# Reading a minibinder's interface with a nucleoside phosphorylase

A tyrosine, with its broad ring and polar tip, sits on a strand of our target, the pyrimidine/purine nucleoside phosphorylase from Geotalea uraniireducens. Against this strand and the surface around it lies a helical minibinder of 69 residues.

Target sequence: MSEFKNVTIIREANVYFNGGVTSRTIIFDSGCKKTLGVMMPGDYEFNTGSAELMEILSGDLDVLLPGADSWQTIKGGESFDVPANAAFKLKVKSLTDYCCSFLD

Starting binder: GYYFSREVLEEVIKFLEELAKEVEGDPELKKLVENYIKDLKQVQNANAMAHVLEQFFEAVARILRRRLQ

Here is the predicted structure of the unmutated complex.
């Protein structure tokens, strides 16, 4: 079981794709940010500013990363990195619980 | 939180569409602006719009810092 302690939580959700992707922003004392969220089954595309670490806490999805020739399957307990200033596509196959970390 | 209206979102998208025209001669910036217009069309509330705009400005800043090297 994992937890974040002594954090600031932005109370309002981030809502995308008519509710298909949602999250809440977590701000650490260091100023670093993460989002905790849920993705419903569906196809999504996102752009990055900073590079991101996507940790899949539970769920099942395929991701197409920048420059990749093929989709990669990611399941609960696994993660993937997305470069800064890039786009990635997701095929979410089951309800997915995730944590996104914004890297420098 | 912000009051979110479709009118505010439409104005932000229009601003970025005009920006895309102004940077037509800069393929990297034009593509960046176009990608973020696509992302903005999928937000459903003010907080998500603000997050996407924050990412957009970070992405622009990364390009500009690289060019100043």
């Amino acid at each position: 079981m994992s937890e974040f302690k002594n954090v600031t939580i932005i109370r309002e959700a981030n809502v995308y794709f008519n509710g298909g992707v949602t999250s809440r922003t977590i701000i650490f004392d260091s100023g670093c940010k993460k989002t905790l969220g849920v993705m419903m089954p569906g196809d999504y595309e996102f752009n990055t500013g900073s590079a991101e670490l996507m940790e899949i806490l539970s769920g099942d999805l395929d991701v197409l990363l920048p420059g990749a020739d093929s989709w990669q399957t990611i399941k609960g307990g696994e993660s993937f990195d997305v470069p800064a200033n890039a786009a990635f596509k997701l095929k979410v196959k089951s309800l997915t619980d995730y944590c996104c970390s914004f890297l420098d | 939180g912000y009051y979110f209206s479709r009118e505010v979102l439409e104005e932000v998208i229009k601003f970025l569409e005009e920006l895309a025209k102004e940077v037509e001669g800069d393929p990297e910036l034009k593509k960046l602006v176009e990608n973020y217009i696509k992302d903005l069309k999928q937000v459903q509330n003010a907080n998500a719009m603000a997050h996407v705009l924050e990412q957009f400005f970070e992405a622009v800043a990364r390009i500009l810092r690289r060019r100043l090297q």

Nobody has measured binding here; all structures and outcomes are computed predictions. Each variant is compared with the working design, the best binder so far, and its substitutions are carried forward only if it improves on that design.

## Y36H and N47R

Binder Tyr36, in helix 2, rests on target Asn47 and hydrogen-bonds to the backbone of target Thr48 and Gly49. The binder's own Asn47, in helix 3, hydrogen-bonds to target Asn14 and the Glu12 backbone. Imagine making both substitutions: how would affinity compare?

Prediction: Higher, so both enter the working design. His36 only grazes the target, while Arg47 lies along target Ile10, Glu12, Ala13 and Asn14. Binder Glu28 and Lys31 also gain hydrogen bonds to target Asn85. Arginine's reach may help, but we cannot credit either substitution alone.

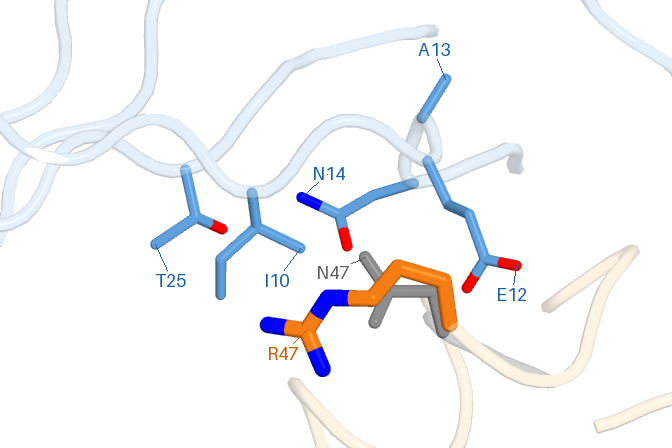
N47R beside target Ile10, Glu12, Ala13 and Asn14, with the old side chain gray, the new one orange and target residues blue. These views use one predicted model apiece and draw its polar contacts as dashes; the discussion ignores those that don't recur across predictions.

## D39H

Binder Asp39, in helix 2, hydrogen-bonds to both backbone and side chain of target Asn47. Would histidine tighten or loosen the grip?

Prediction: Loosen it. His39 touches target Tyr16 and Asn47 but makes neither hydrogen bond, and binder Lys38 loses its salt bridge to target Glu45. The rigid ring's packing apparently fails to repay those losses.

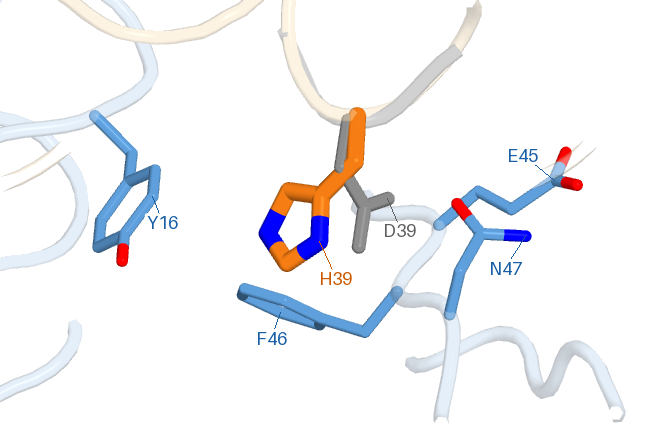
D39H near target Tyr16, Glu45, Phe46 and Asn47.

## Q44Y

Binder Gln44, in a loop, pairs backbone to backbone with target Val15 and touches the stretch from Val15 to Asn18. Does tyrosine undermine what the working design does well?

Prediction: Yes, slightly. Tyr44 keeps the same contacts, although the salt bridge from binder Lys38 to target Glu45 disappears. Nothing at position 44 itself explains the dip.

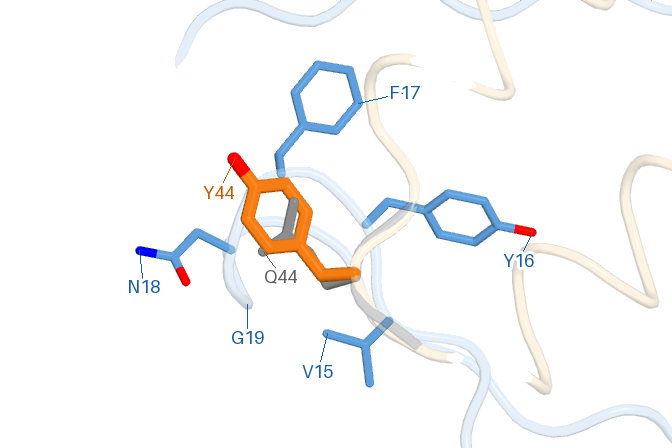
Q44Y alongside target Val15 through Gly19.

## Q42F

Binder Gln42, in helix 2, leans on target Phe17, and their backbones share a hydrogen bond. Would you expect phenylalanine to loosen the hold?

Prediction: No, the hold is about unchanged, and Gln42 stays. Phe42 preserves both interactions, so a second ring beside target Phe17 seems to add little.

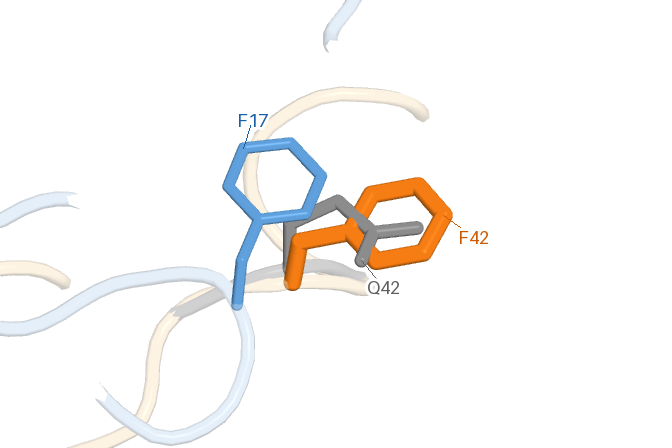
Q42F next to target Phe17.

## D39M

Return to binder Asp39 and its hydrogen bonds with target Asn47. Before anyone orders a methionine version, does it hurt binding?

Prediction: No, it helps slightly, and Met39 joins the working design. It gives up the hydrogen bonds but settles against target Tyr16, Phe46 and Asn47. A flexible, nonpolar chain plausibly suits these aromatic neighbors.

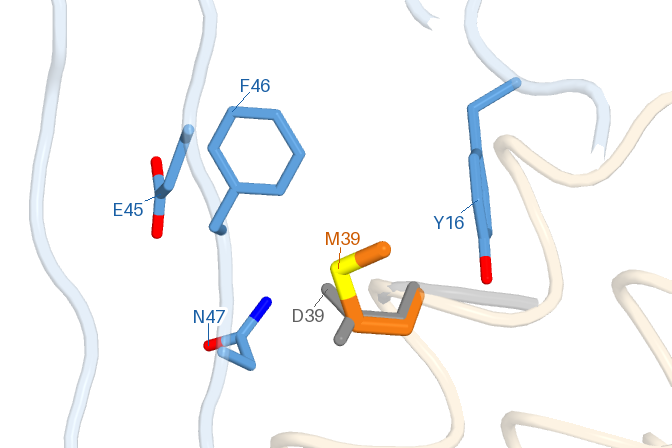
D39M among target Tyr16, Phe46 and Asn47.

## Y2R and N45F

Both positions lie in binder loops. Tyr2 has no lasting target contact, whereas Asn45 hydrogen-bonds to the backbone of target Ala13 and Val15. Picture a binder differing only by this pair: where would its affinity stand?

Prediction: Far lower. The binder can no longer be placed reliably on the target, leaving no new contacts to read. Phenylalanine cannot replace asparagine's side-chain hydrogen bonds, which is a likely cause, though Y2R may contribute.

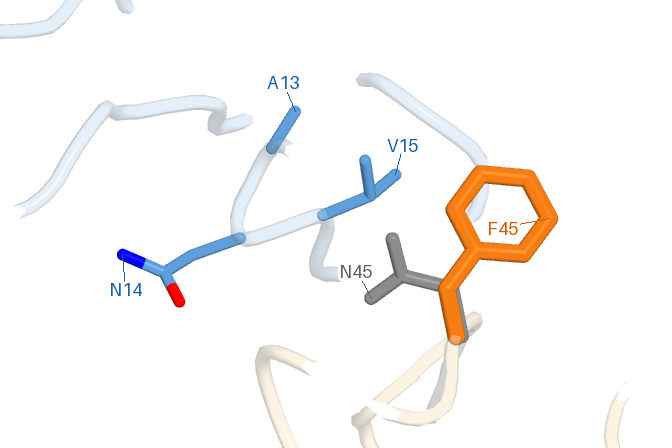
N45F with target Ala13, Asn14 and Val15.

## R47N and H51F

In helix 3, binder Arg47 covers target Ile10 and Glu12 through Asn14, while binder His51 meets target Phe102. Is the grip tighter or looser with these substitutions?

Prediction: Looser. Binder Asn47 hydrogen-bonds to target Glu12 and Asn14 but misses Ile10 and Ala13. Phe51 contacts target Thr35 and Phe102. Reduced coverage at 47, lost polarity at 51, or both could be responsible.

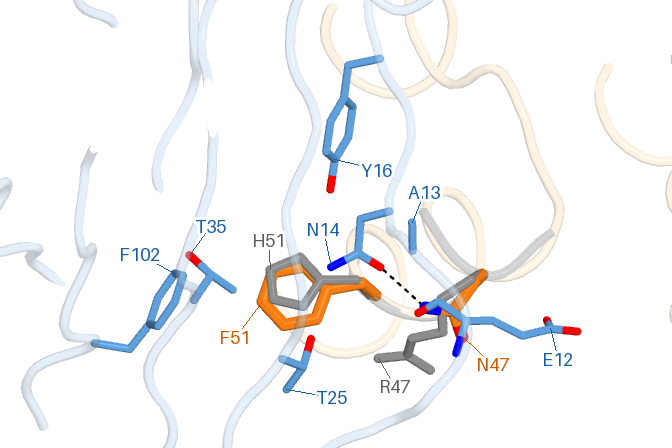
R47N and H51F facing target Glu12, Asn14, Thr35 and Phe102.

## M39Q

Binder Met39 nestles against target Tyr16, Phe46 and Asn47. Does glutamine undercut that arrangement?

Prediction: No, it keeps pace, though Met39 remains in the working design. Gln39 loses target Tyr16 but still reaches Phe46 and hydrogen-bonds to the target's Asn47 backbone. Length and flexibility may matter more here than being nonpolar.

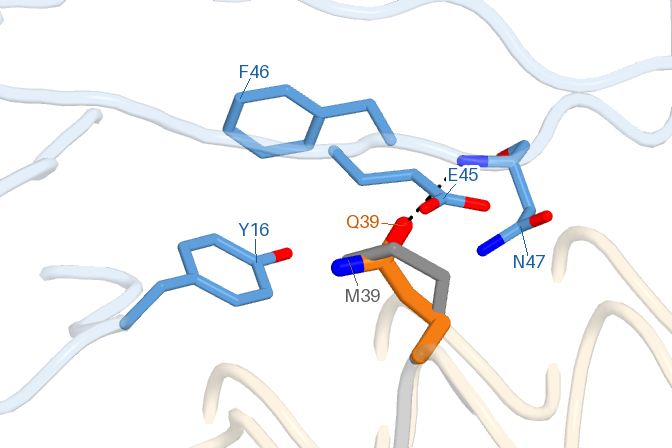
M39Q near target Tyr16, Phe46 and Asn47.

## H51L

Binder His51 sits against target Phe102. Should we expect leucine to weaken the hold?

Prediction: Yes, it weakens. Leu51 still touches target Phe102, but binder Arg47 loses its contact with target Ala13 and its hydrogen bond to Asn14. Despite the aromatic neighbor, this position may prefer a polar group.

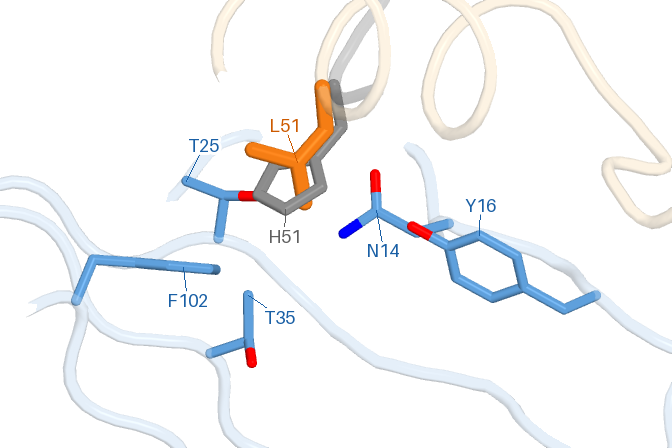
H51L amid target Asn14, Tyr16 and Phe102.

## K38S

Binder Lys38, in helix 2, now only brushes target Glu45 and Asn47. If serine goes on the order sheet, does binding suffer?

Prediction: No, it is essentially neutral, and we keep Lys38. Ser38 retains a faint contact with target Asn47. The lysine probably contributes little in this setting.

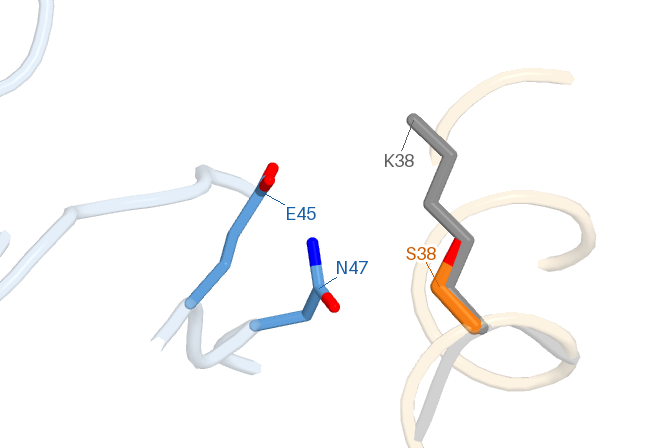
K38S opposite target Glu45 and Asn47.

## K31Y

Binder Lys31, in helix 2, lies against target Asn85 and hydrogen-bonds to its backbone. Suppose tyrosine is the only difference: how does affinity compare?

Prediction: Roughly unchanged, so Lys31 stays. Tyr31 keeps the packing without the hydrogen bond, while binder Asn35 switches from backbone to side chain in bonding target Asn47. The lysine's bond appears dispensable.

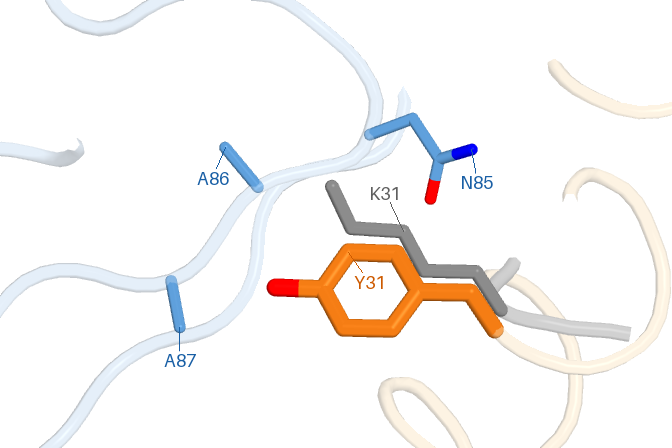
K31Y by target Asn85, Ala86 and Ala87.

## E28H

Binder Glu28, also in helix 2, hydrogen-bonds to target Asn85 through its own backbone. Would histidine strengthen or relax the grip?

Prediction: Relax it. His28 keeps that bond and adds both packing and a side-chain hydrogen bond to target Asn85. These added contacts do not explain the decline.

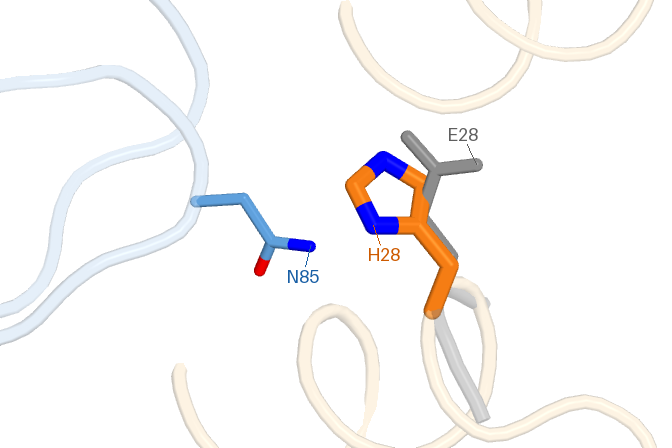
E28H beside target Asn85.

## Q55W

Binder Gln55, in helix 3, touches target Phe102. Does tryptophan undermine the existing fit?

Prediction: Yes, it does. Trp55 reaches target Tyr16 and Phe46 instead, while binder Glu28 and Lys31 let go of target Asn85. The bulky ring may shift how the binder sits, gaining local contact at a cost to helix 2.

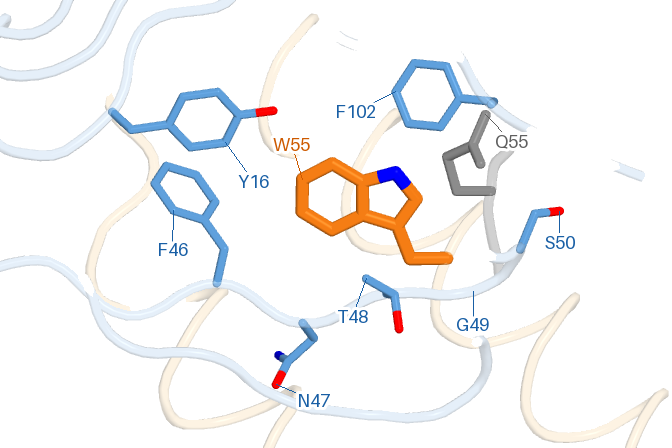
Q55W among target Tyr16, Phe46 and Phe102.

## H51D

Consider binder His51 again, resting on target Phe102. Would you expect aspartate to loosen the hold?

Prediction: No, it tightens it, and Asp51 enters the working design. It leaves target Phe102, touches Asn14 and hydrogen-bonds to Tyr16, which binder Val52 now contacts too. A short carboxylate can accept a bond from the tyrosine hydroxyl, as leucine and phenylalanine cannot, and that probably explains the gain.

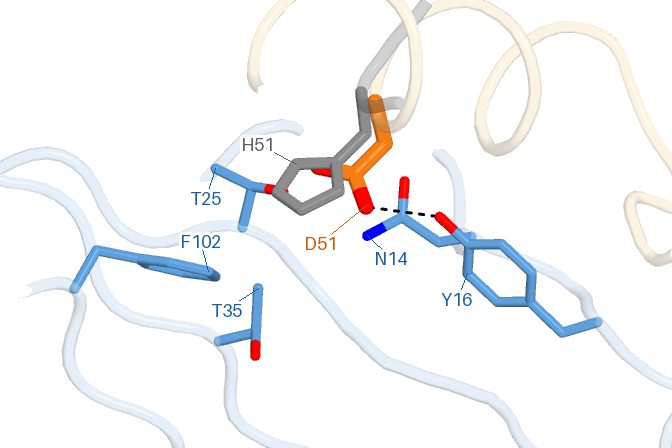
H51D with target Asn14, Tyr16 and Phe102.

## K14R and M39N

Binder Lys14, in helix 1, makes no persistent target contact, while binder Met39 spans target Tyr16, Phe46 and Asn47. Before this pair goes off for synthesis, does it hurt binding?

Prediction: Yes, binding suffers. Arg14 likewise finds no steady partner. Asn39 hydrogen-bonds to target Asn47, much as aspartate does, but reaches neither aromatic residue. The shorter chain is the likelier culprit, although it is not tested alone.

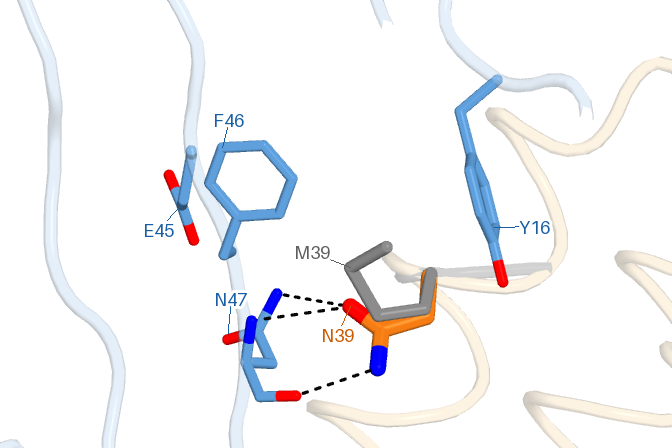
M39N near target Tyr16, Phe46 and Asn47.

## Q42W

Binder Gln42 still rests on target Phe17, their backbones paired. Would tryptophan tighten or loosen the grip?

Prediction: Loosen it. Trp42 keeps those interactions and adds target Glu45, but hydrogen bonds vanish from binder Gln44 to target Asn18 and from binder Arg47 to target Asn14. Since phenylalanine is tolerated here, the larger ring may be disturbing its neighbors.

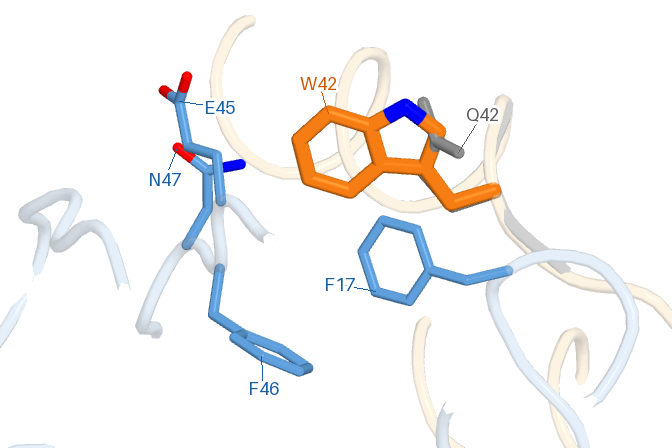
Q42W beside target Phe17 and Glu45.

## What does this target want from a binder?

The best design overall carries Y36H, D39M, N47R and H51D. Its predicted binding is far better than that of the starting design, and its interface is modelled with confidence.

Final binder: GYYFSREVLEEVIKFLEELAKEVEGDPELKKLVENHIKMLKQVQNARAMADVLEQFFEAVARILRRRLQ

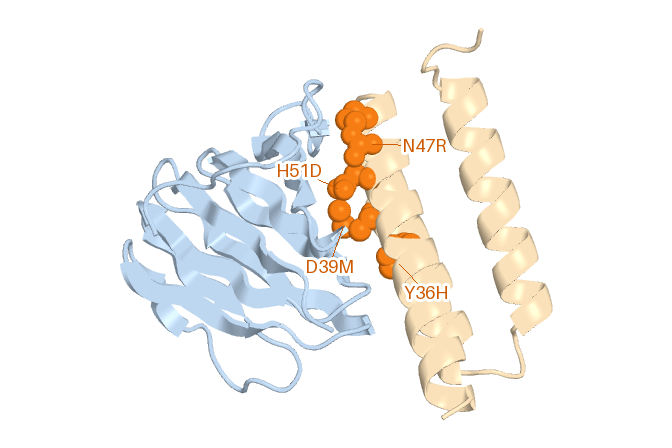
The final complex, with the target pale blue, the binder pale orange and side chains that differ from the start as orange spheres.

The predictions favor a binder that follows the target's backbone from Ala13 to Phe17, using backbone hydrogen bonds at binder positions 42 and 44 and an asparagine at 45. Around target Tyr16, they favor a long, flexible methionine or glutamine at binder position 39, reaching target Phe46, and a short hydrogen-bond acceptor, aspartate, at 51. Binder Val43, Ala48 and Val52 complete the packing on that tyrosine. Arginine at binder position 47 extends coverage to target Ile10, though its benefit is seen only together with His36.

Binder positions 31 and 38 tolerate the replacements tried. The predictions discourage histidine at 28 or 39, probably asparagine at 39, leucine at 51, tryptophan at 42 or 55, and, mildly, tyrosine at 44. They weigh most heavily against the pair Y2R and N45F, which suggests preserving the binder asparagine that holds the target's backbone.